The target is a stress-response A/B barrel domain-containing protein from the leotiomyceta fungi, possibly a single domain of it. Its site combines the N-terminal tail, parts of the β-sheet, and nearby loops and helices.

Target sequence: MSPTKPIRRVTLFKIPAEEDQQKVLAIYKEMPDKAKRDGQPYILSLAAGPTIEDQRNQGYTIAVISIFASEDDMKYYDNECEAHAALKKVAKPLLQGMMMVYFESIFD

The binder is a nanobody, numbered sequentially along its chain, and starts as: QLQLVESGGGLVQAGGSMRLSCAASGTSFALIMGWHRQAPGKQRELVAKIYRDSTYYDDSVKGRFTISRDNTKNTVYLQMNSLKVEDTAVYYCAALAAANRGEYYWGQGTQVTVSS

Structure prediction before any mutation:
């Protein structure tokens, strides 16, 4: 049972209406407490906010940085987590686009 | 916030055994827990850590030390068997808390002294 490396995840959303952005961000605010695996919080770190205006934004209006203790926890987040499923249900009709990447940092 | 309190250290003869405990309390959940040690004049080193079903041990302690965790008490244990003089150190409990900025927390340390 080798130690696992943390997984860092960047998620960007294109949600043009500010009111809709606030709906999504409100759910993220509760995510660290509501997202559970085997009854325990499992998201190691979460940062989320509206993007600051910049010509390079390419229409992305929300940025999220999340850290999971393992790739297995991140796959749980995507496939099993009820709190994340609730977020997706609200966010999906509001999105004009999104991207997500995940990685192990060269500094971990 | 998370606070860690170690207990169980002391003096033991070489070849003996000792169990350290570390209780976590506070508003944060300790997601990853583990033990580090620091011998006089040396850098602090990771001894063992535990997350869910995964454990890690430094090569110098494999087969002699066992880390375990009781999630109902939010407590991590280090069972140390077949102790050697070179295991003498201050042992620190460490935890990485969930749900915030991945903050690392440390206990105050407990002395383990192994005499020949």
């Amino acid at each position: 049972m080798s130690p696992t490396k943390p997984i860092r995840r960047v998620t960007l959303f294109k949600i043009p209406a500010e009111e809709d952005q606030q709906k999504v961000l409100a759910i993220y605010k509760e995510m660290p407490d509501k997202a559970k695996r085997d009854g325990q919080p499992y998201i190691l770190s979460l940062a989320a906010g509206p993007t600051i205006e910049d010509q390079r934004n390419q229409g992305y209006t929300i940025a999220v940085i999340s850290i999971f203790a393992s790739e297995d926890d991140m796959k749980y987040y995507d496939n099993e987590c009820e709190a994340h499923a609730a977020l997706k249900k609200v966010a999906k009709p509001l999105l004009q686009g999104m991207m997500m990447v995940y990685f192990e940092s060269i500094f971990d | 916030q998370l606070q860690l309190v170690e207990s169980g250290g002391g003096l033991v003869q070489a070849g003996g055994s000792m169990r350290l405990s570390c209780a976590a309390s506070g508003t944060s959940f300790a997601l990853i827990m583990g033990w580090h040690r620091q011998a006089p004049g040396k850098q602090r080193e990771l001894v063992a850590k535990i997350y869910r079903d995964s454990t890690y041990y430094d090569d110098s302690v494999k087969g002699r030390f066992t880390i375990s965790r009781d999630n109902t008490k939010n407590t991590v244990y280090l069972q140390m068997n077949s102790l050697k003089v070179e295991d003498t150190a201050v042992y620190y409990c460490a935890a990485l808390a969930a749900a915030n900025r991945g903050e690392y927390y440390w206990g105050q340390g407990t002395q383990v002294t192994v005499s020949s």

All structures and outcomes here are computed, and none is measured in an experiment. Each candidate adds binder mutations to the template, the best design so far.

Candidate 1 changes alanine 99 to asparagine, asparagine 100 to leucine and arginine 101 to glycine, all in CDR3. Predicted affinity rises. The starting design has no reliable placement, but now all three residues form backbone-to-backbone hydrogen bonds with target Leu44, and Asn99 also with target Ile43. The loop may fit the target's main chain better, though no single mutation can be credited. This becomes the template.

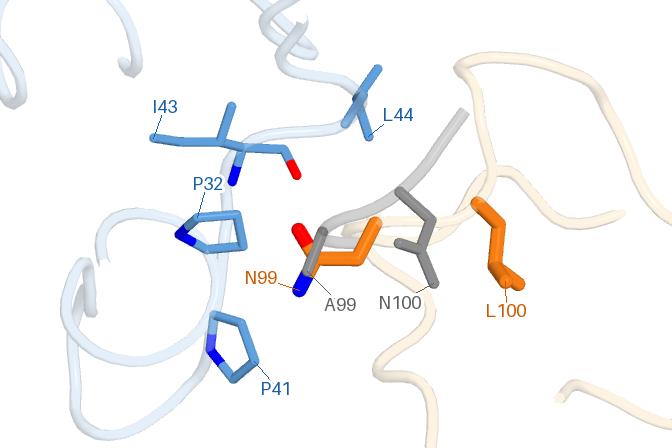
Alanine 99 to asparagine and asparagine 100 to leucine, with old side chains gray, new ones orange, and target Pro32, Pro41, Ile43 and Leu44 blue. In every panel, a dashed line is a polar contact in that particular model; only those that persist from model to model count as bonds in the text.

Candidate 2, with tyrosine 56 to glutamate, asparagine 99 to alanine and leucine 100 to asparagine, is inferior by the score. The template rests Tyr56 on target Pro3 and pairs CDR3 with target Ile43 and Leu44, whereas this candidate cannot be placed with confidence. Keeping Gly101 is not enough here.

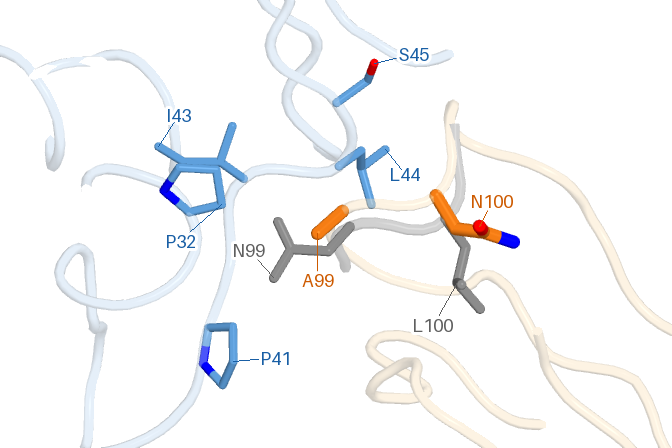
Asparagine 99 to alanine and leucine 100 to asparagine, with target Ile43, Leu44 and Ser45.

Candidate 3 mutates phenylalanine 29 to histidine and tyrosine 51 to tryptophan, and predicted affinity falls sharply. In the template, Phe29 lies against target Gln40, and Tyr51 hydrogen-bonds to target Ser70 and Asp73. The pose now becomes uncertain, perhaps partly because tryptophan is bulkier and lacks the hydroxyl.

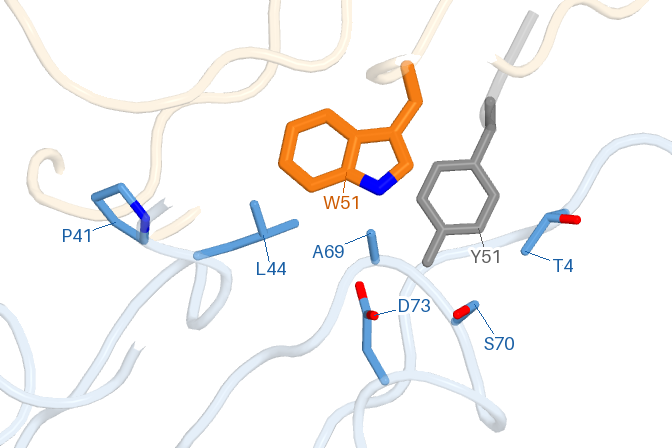
Tyrosine 51 to tryptophan, with target Ala69, Ser70 and Asp73.

Candidate 4 combines phenylalanine 29 to leucine with glycine 101 to alanine and is far inferior by the score. The old residues meet target Gln40 and Leu44 respectively, and no dependable pose remains without them. Even a methyl group may hinder a backbone shape that glycine allows, although the lost ring could also matter.

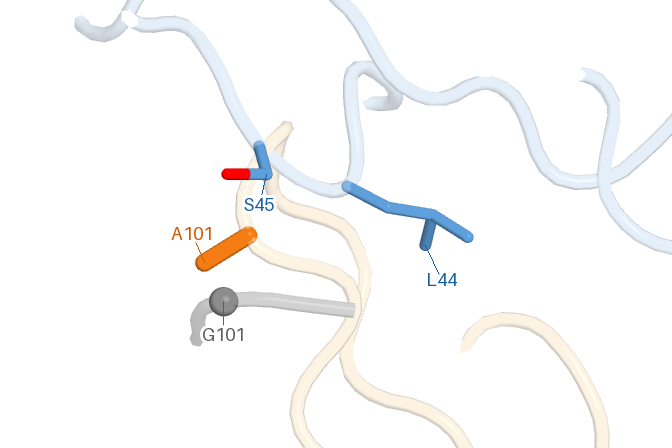
Glycine 101 to alanine, laid onto the template's pose beside target Leu44 and Ser45.

In candidate 5, tyrosine 51 to arginine, tyrosine 56 to valine and glycine 101 to threonine bring a large fall in predicted affinity. The binder loses rings that lie on target Ala69 and Pro3 and gains a β-branched residue where its backbone meets target Leu44. No trustworthy placement emerges, and the effects cannot be separated.

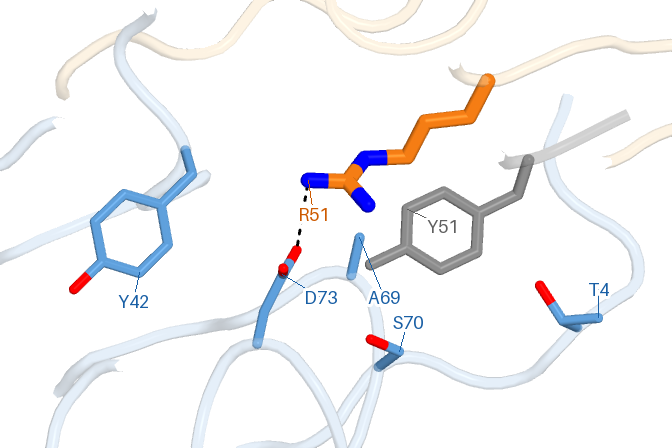
Tyrosine 51 to arginine, with target Ala69, Ser70 and Asp73.

Candidate 6 changes phenylalanine 29 to tyrosine and alanine 30 to valine in CDR1, and is superior by the score. Tyr29 reaches target Pro41 as well as Gln40, and aromatic rings generally sit well against proline. Position 30 has no lasting contact before or after. Elsewhere, binder Leu31 meets target Leu44, Tyr51 leaves target Ser70 to lean on Asp73, and binder Arg52 moves its salt bridge from target Asp73 to Asp38. Both mutations are carried forward.

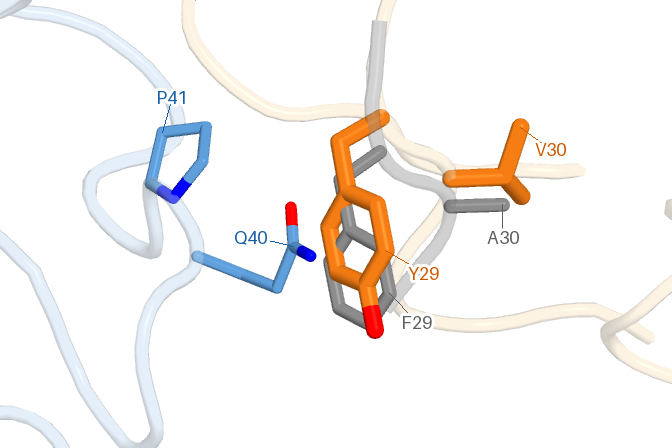
Phenylalanine 29 to tyrosine and alanine 30 to valine, with target Gln40 and Pro41.

With isoleucine 32 to valine and aspartate 53 to glutamate in candidate 7, predicted affinity rises. Ile32 rests against target Ala69, which the shorter Val32 only grazes, and neither residue at position 53 holds a steady contact. The contacts do not explain the gain. Both mutations join the template.

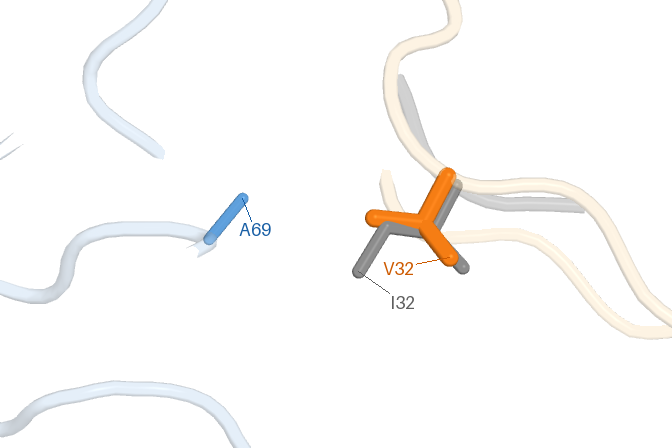
Isoleucine 32 to valine, with target Ala69.

Candidate 8 carries serine 54 to threonine and glycine 101 to serine. Predicted affinity falls steeply. Position 54 loses its faint contact with target Met1 and Pro3, and Ser101 merely brushes target Leu44, without glycine's backbone hydrogen bond. Binder Leu100 gains a backbone hydrogen bond to target Ser45, suggesting that the loop shifts to accommodate a side chain at 101.

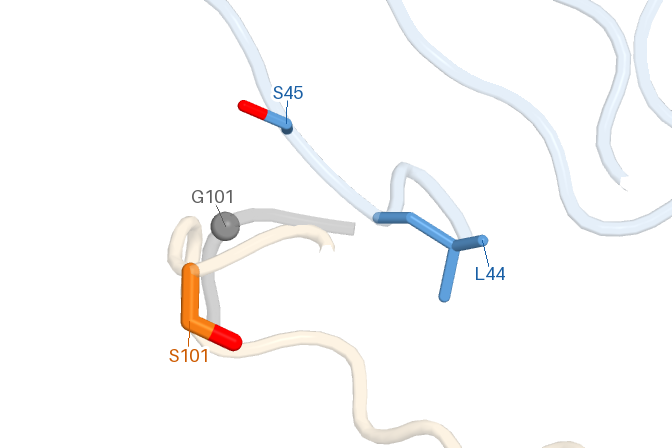
Glycine 101 to serine, with target Leu44 and Ser45.

Candidate 9, with lysine 49 to tryptophan and alanine 98 to methionine, is far inferior by the score. Lys49 donates hydrogen bonds to the backbone of target Pro3 and Thr4, while Ala98 fits against target Pro41. The candidate has no reliable pose, plausibly through loss of the flexible amine, crowding at the proline, or both.

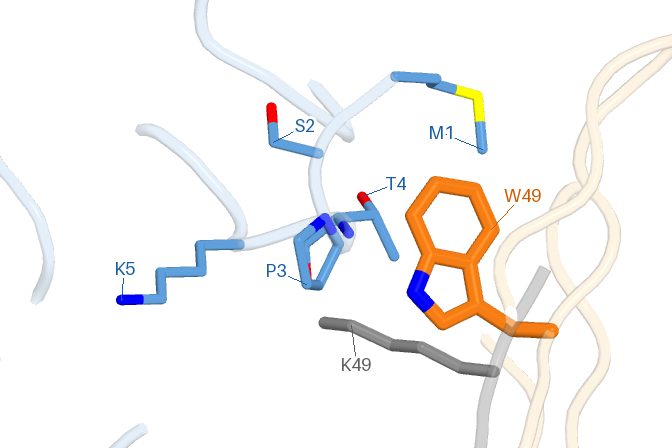
Lysine 49 to tryptophan, with target Met1 through Lys5.

Candidate 10 changes tyrosine 29 to phenylalanine and tyrosine 51 to leucine, and predicted affinity falls a long way. Phe29 still contacts target Gln40 and Pro41. Leu51 stays on target Ala69 but cannot hydrogen-bond to Asp73, and the salt bridge from binder Arg52 returns from target Asp38 to Asp73. This suggests position 51 as the likelier cause.

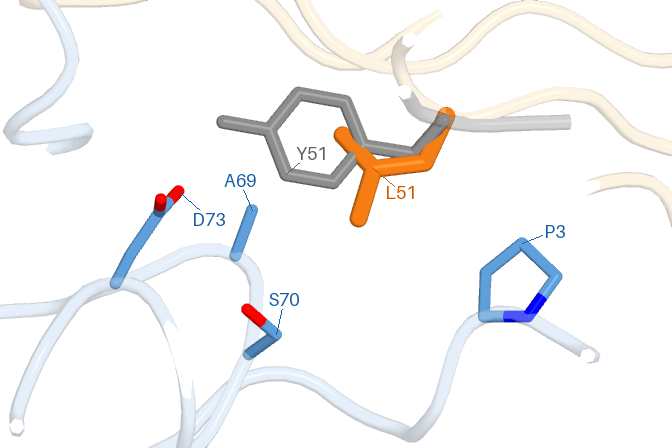
Tyrosine 51 to leucine, with target Ala69, Ser70 and Asp73.

Arginine 52 to tryptophan and glycine 102 to alanine make candidate 11 far inferior by the score. In the template, Arg52 lies against target Arg37, despite their like charges, and forms a salt bridge with target Asp38. Gly102 skims target Arg8, Leu44, Ser45 and Ile67. Placement becomes uncertain, possibly because the bridge is gone or alanine constrains CDR3.

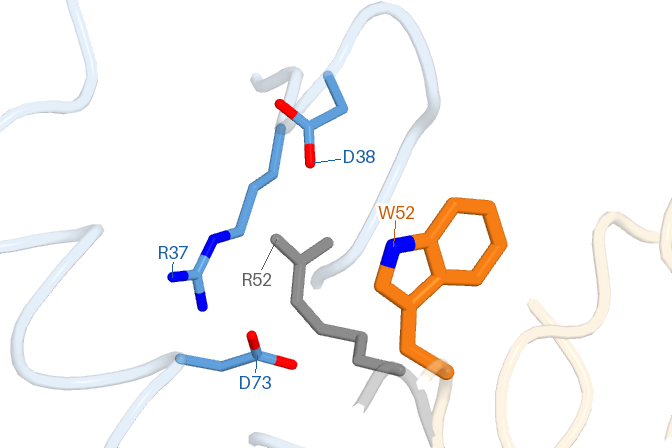
Arginine 52 to tryptophan, laid onto the template's pose beside target Arg37, Asp38 and Asp73.

Candidate 12 pairs tyrosine 51 to leucine with asparagine 99 to alanine. Predicted affinity falls heavily. Leu51 gives up target Ala69 and Asp73 for a glancing contact with Ser70, and binder Arg52 again switches to target Asp73. Ala99 keeps the backbone bond to target Leu44 but loses Ile43 and Pro32, so the asparagine side chain may help position the main chain.

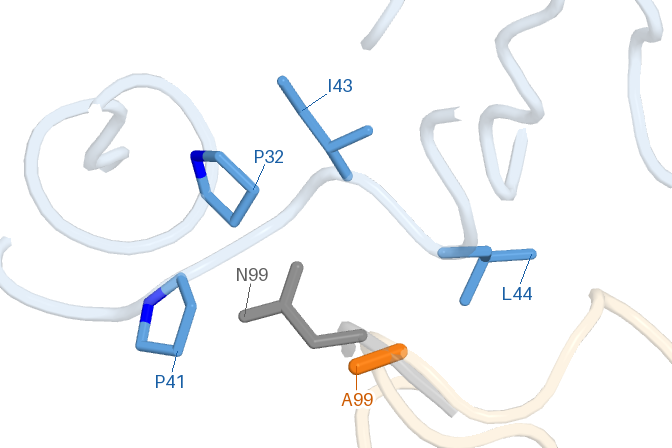
Asparagine 99 to alanine, with target Pro32, Ile43 and Leu44.

Candidate 13, carrying tyrosine 51 to lysine and tyrosine 56 to asparagine, is far inferior by the score. It removes the rings that meet target Ala69, Asp73 and Thr4, and finds no convincing pose. Lysine could in principle pair with the aspartate, but it cannot reproduce tyrosine's flat packing surface.

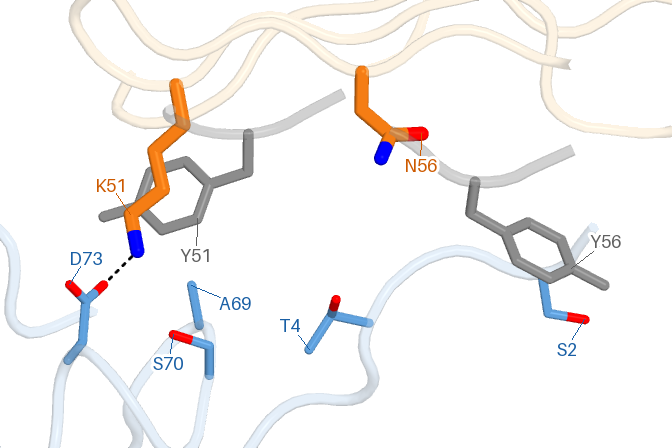
Tyrosine 51 to lysine and tyrosine 56 to asparagine, with target Thr4, Ala69 and Asp73.

Candidate 14 introduces tyrosine 29 to phenylalanine, alanine 98 to proline and glycine 101 to arginine, and predicted affinity falls sharply. Pro98 touches target Tyr42 as well as Pro41, but Phe29 loses target Pro41 and Arg101 lacks the backbone bond to target Leu44. Binder Leu31 and Tyr51 also lose their packing on target Leu44 and Ala69 respectively, suggesting a wider rearrangement.

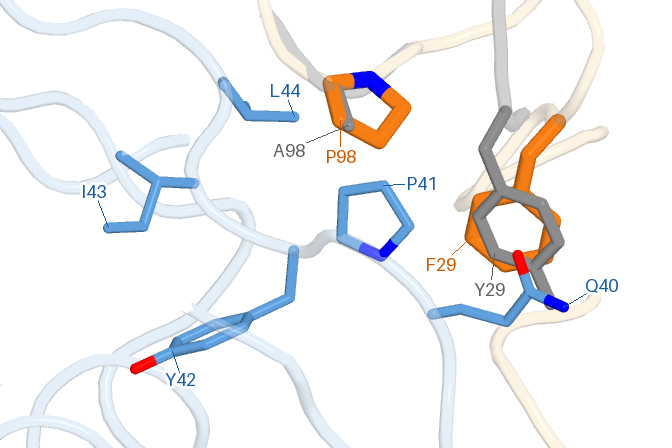
Alanine 98 to proline and tyrosine 29 to phenylalanine, with target Gln40 through Leu44.

In candidate 15, tyrosine 56 to phenylalanine and glycine 101 to arginine give a large fall in predicted affinity. The ring at 56 moves from target Thr4 to Ser2. Both Arg101 and binder Asn99 lose their backbone pairing, although Leu100 gains contact with target Pro32 and Ser45. Replacing glycine again seems to disturb the loop.

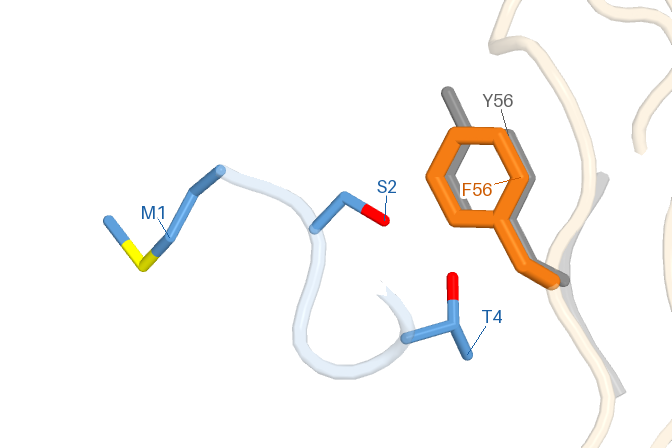
Tyrosine 56 to phenylalanine, with target Met1, Ser2 and Thr4.

Candidate 16 changes tyrosine 56 to arginine and leucine 96 to tyrosine, and is inferior by the score. Arg56 lies on target Pro3 instead of Thr4, while Tyr96 keeps target Leu44 and adds Pro6. These contacts offer no clear reason for the decline.

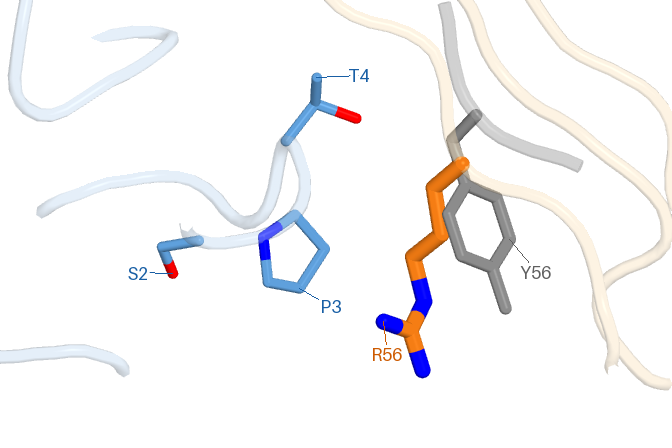
Tyrosine 56 to arginine, with target Ser2, Pro3 and Thr4.

The best design overall is candidate 7, which also carries the mutations of candidates 1 and 6. It is far superior to the start by the score, and its interface is predicted with moderate confidence.

Final sequence: QLQLVESGGGLVQAGGSMRLSCAASGTSYVLVMGWHRQAPGKQRELVAKIYRESTYYDDSVKGRFTISRDNTKNTVYLQMNSLKVEDTAVYYCAALAANLGGEYYWGQGTQVTVSS

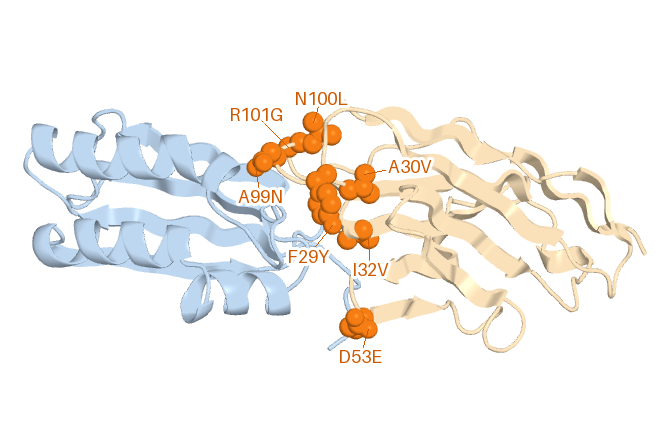
The whole final complex, with the target pale blue, the binder pale orange and side chains that differ from the start as orange spheres.

The predictions favor a CDR3 whose backbone pairs with target Ile43 and Leu44, here through Asn99, Leu100 and a flexible Gly101. Around it, the binder places hydrophobic Leu31 and Leu96 on target Leu44, and small Ala98 and aromatic Tyr29 on target Pro41. In CDR2, they favor the ring and hydroxyl of Tyr51 at target Ala69 and Asp73, a positive Arg52 for target Asp38, and the donor Lys49 and aromatic Tyr56 along the target's N-terminal tail.

They most consistently disfavor adding a side chain at binder position 101 or replacing Tyr51 or Tyr56. Tryptophan at 49 or 52 and larger residues at 98 also appear only in inferior candidates. Because every candidate combines mutations, each single-position preference remains an inference.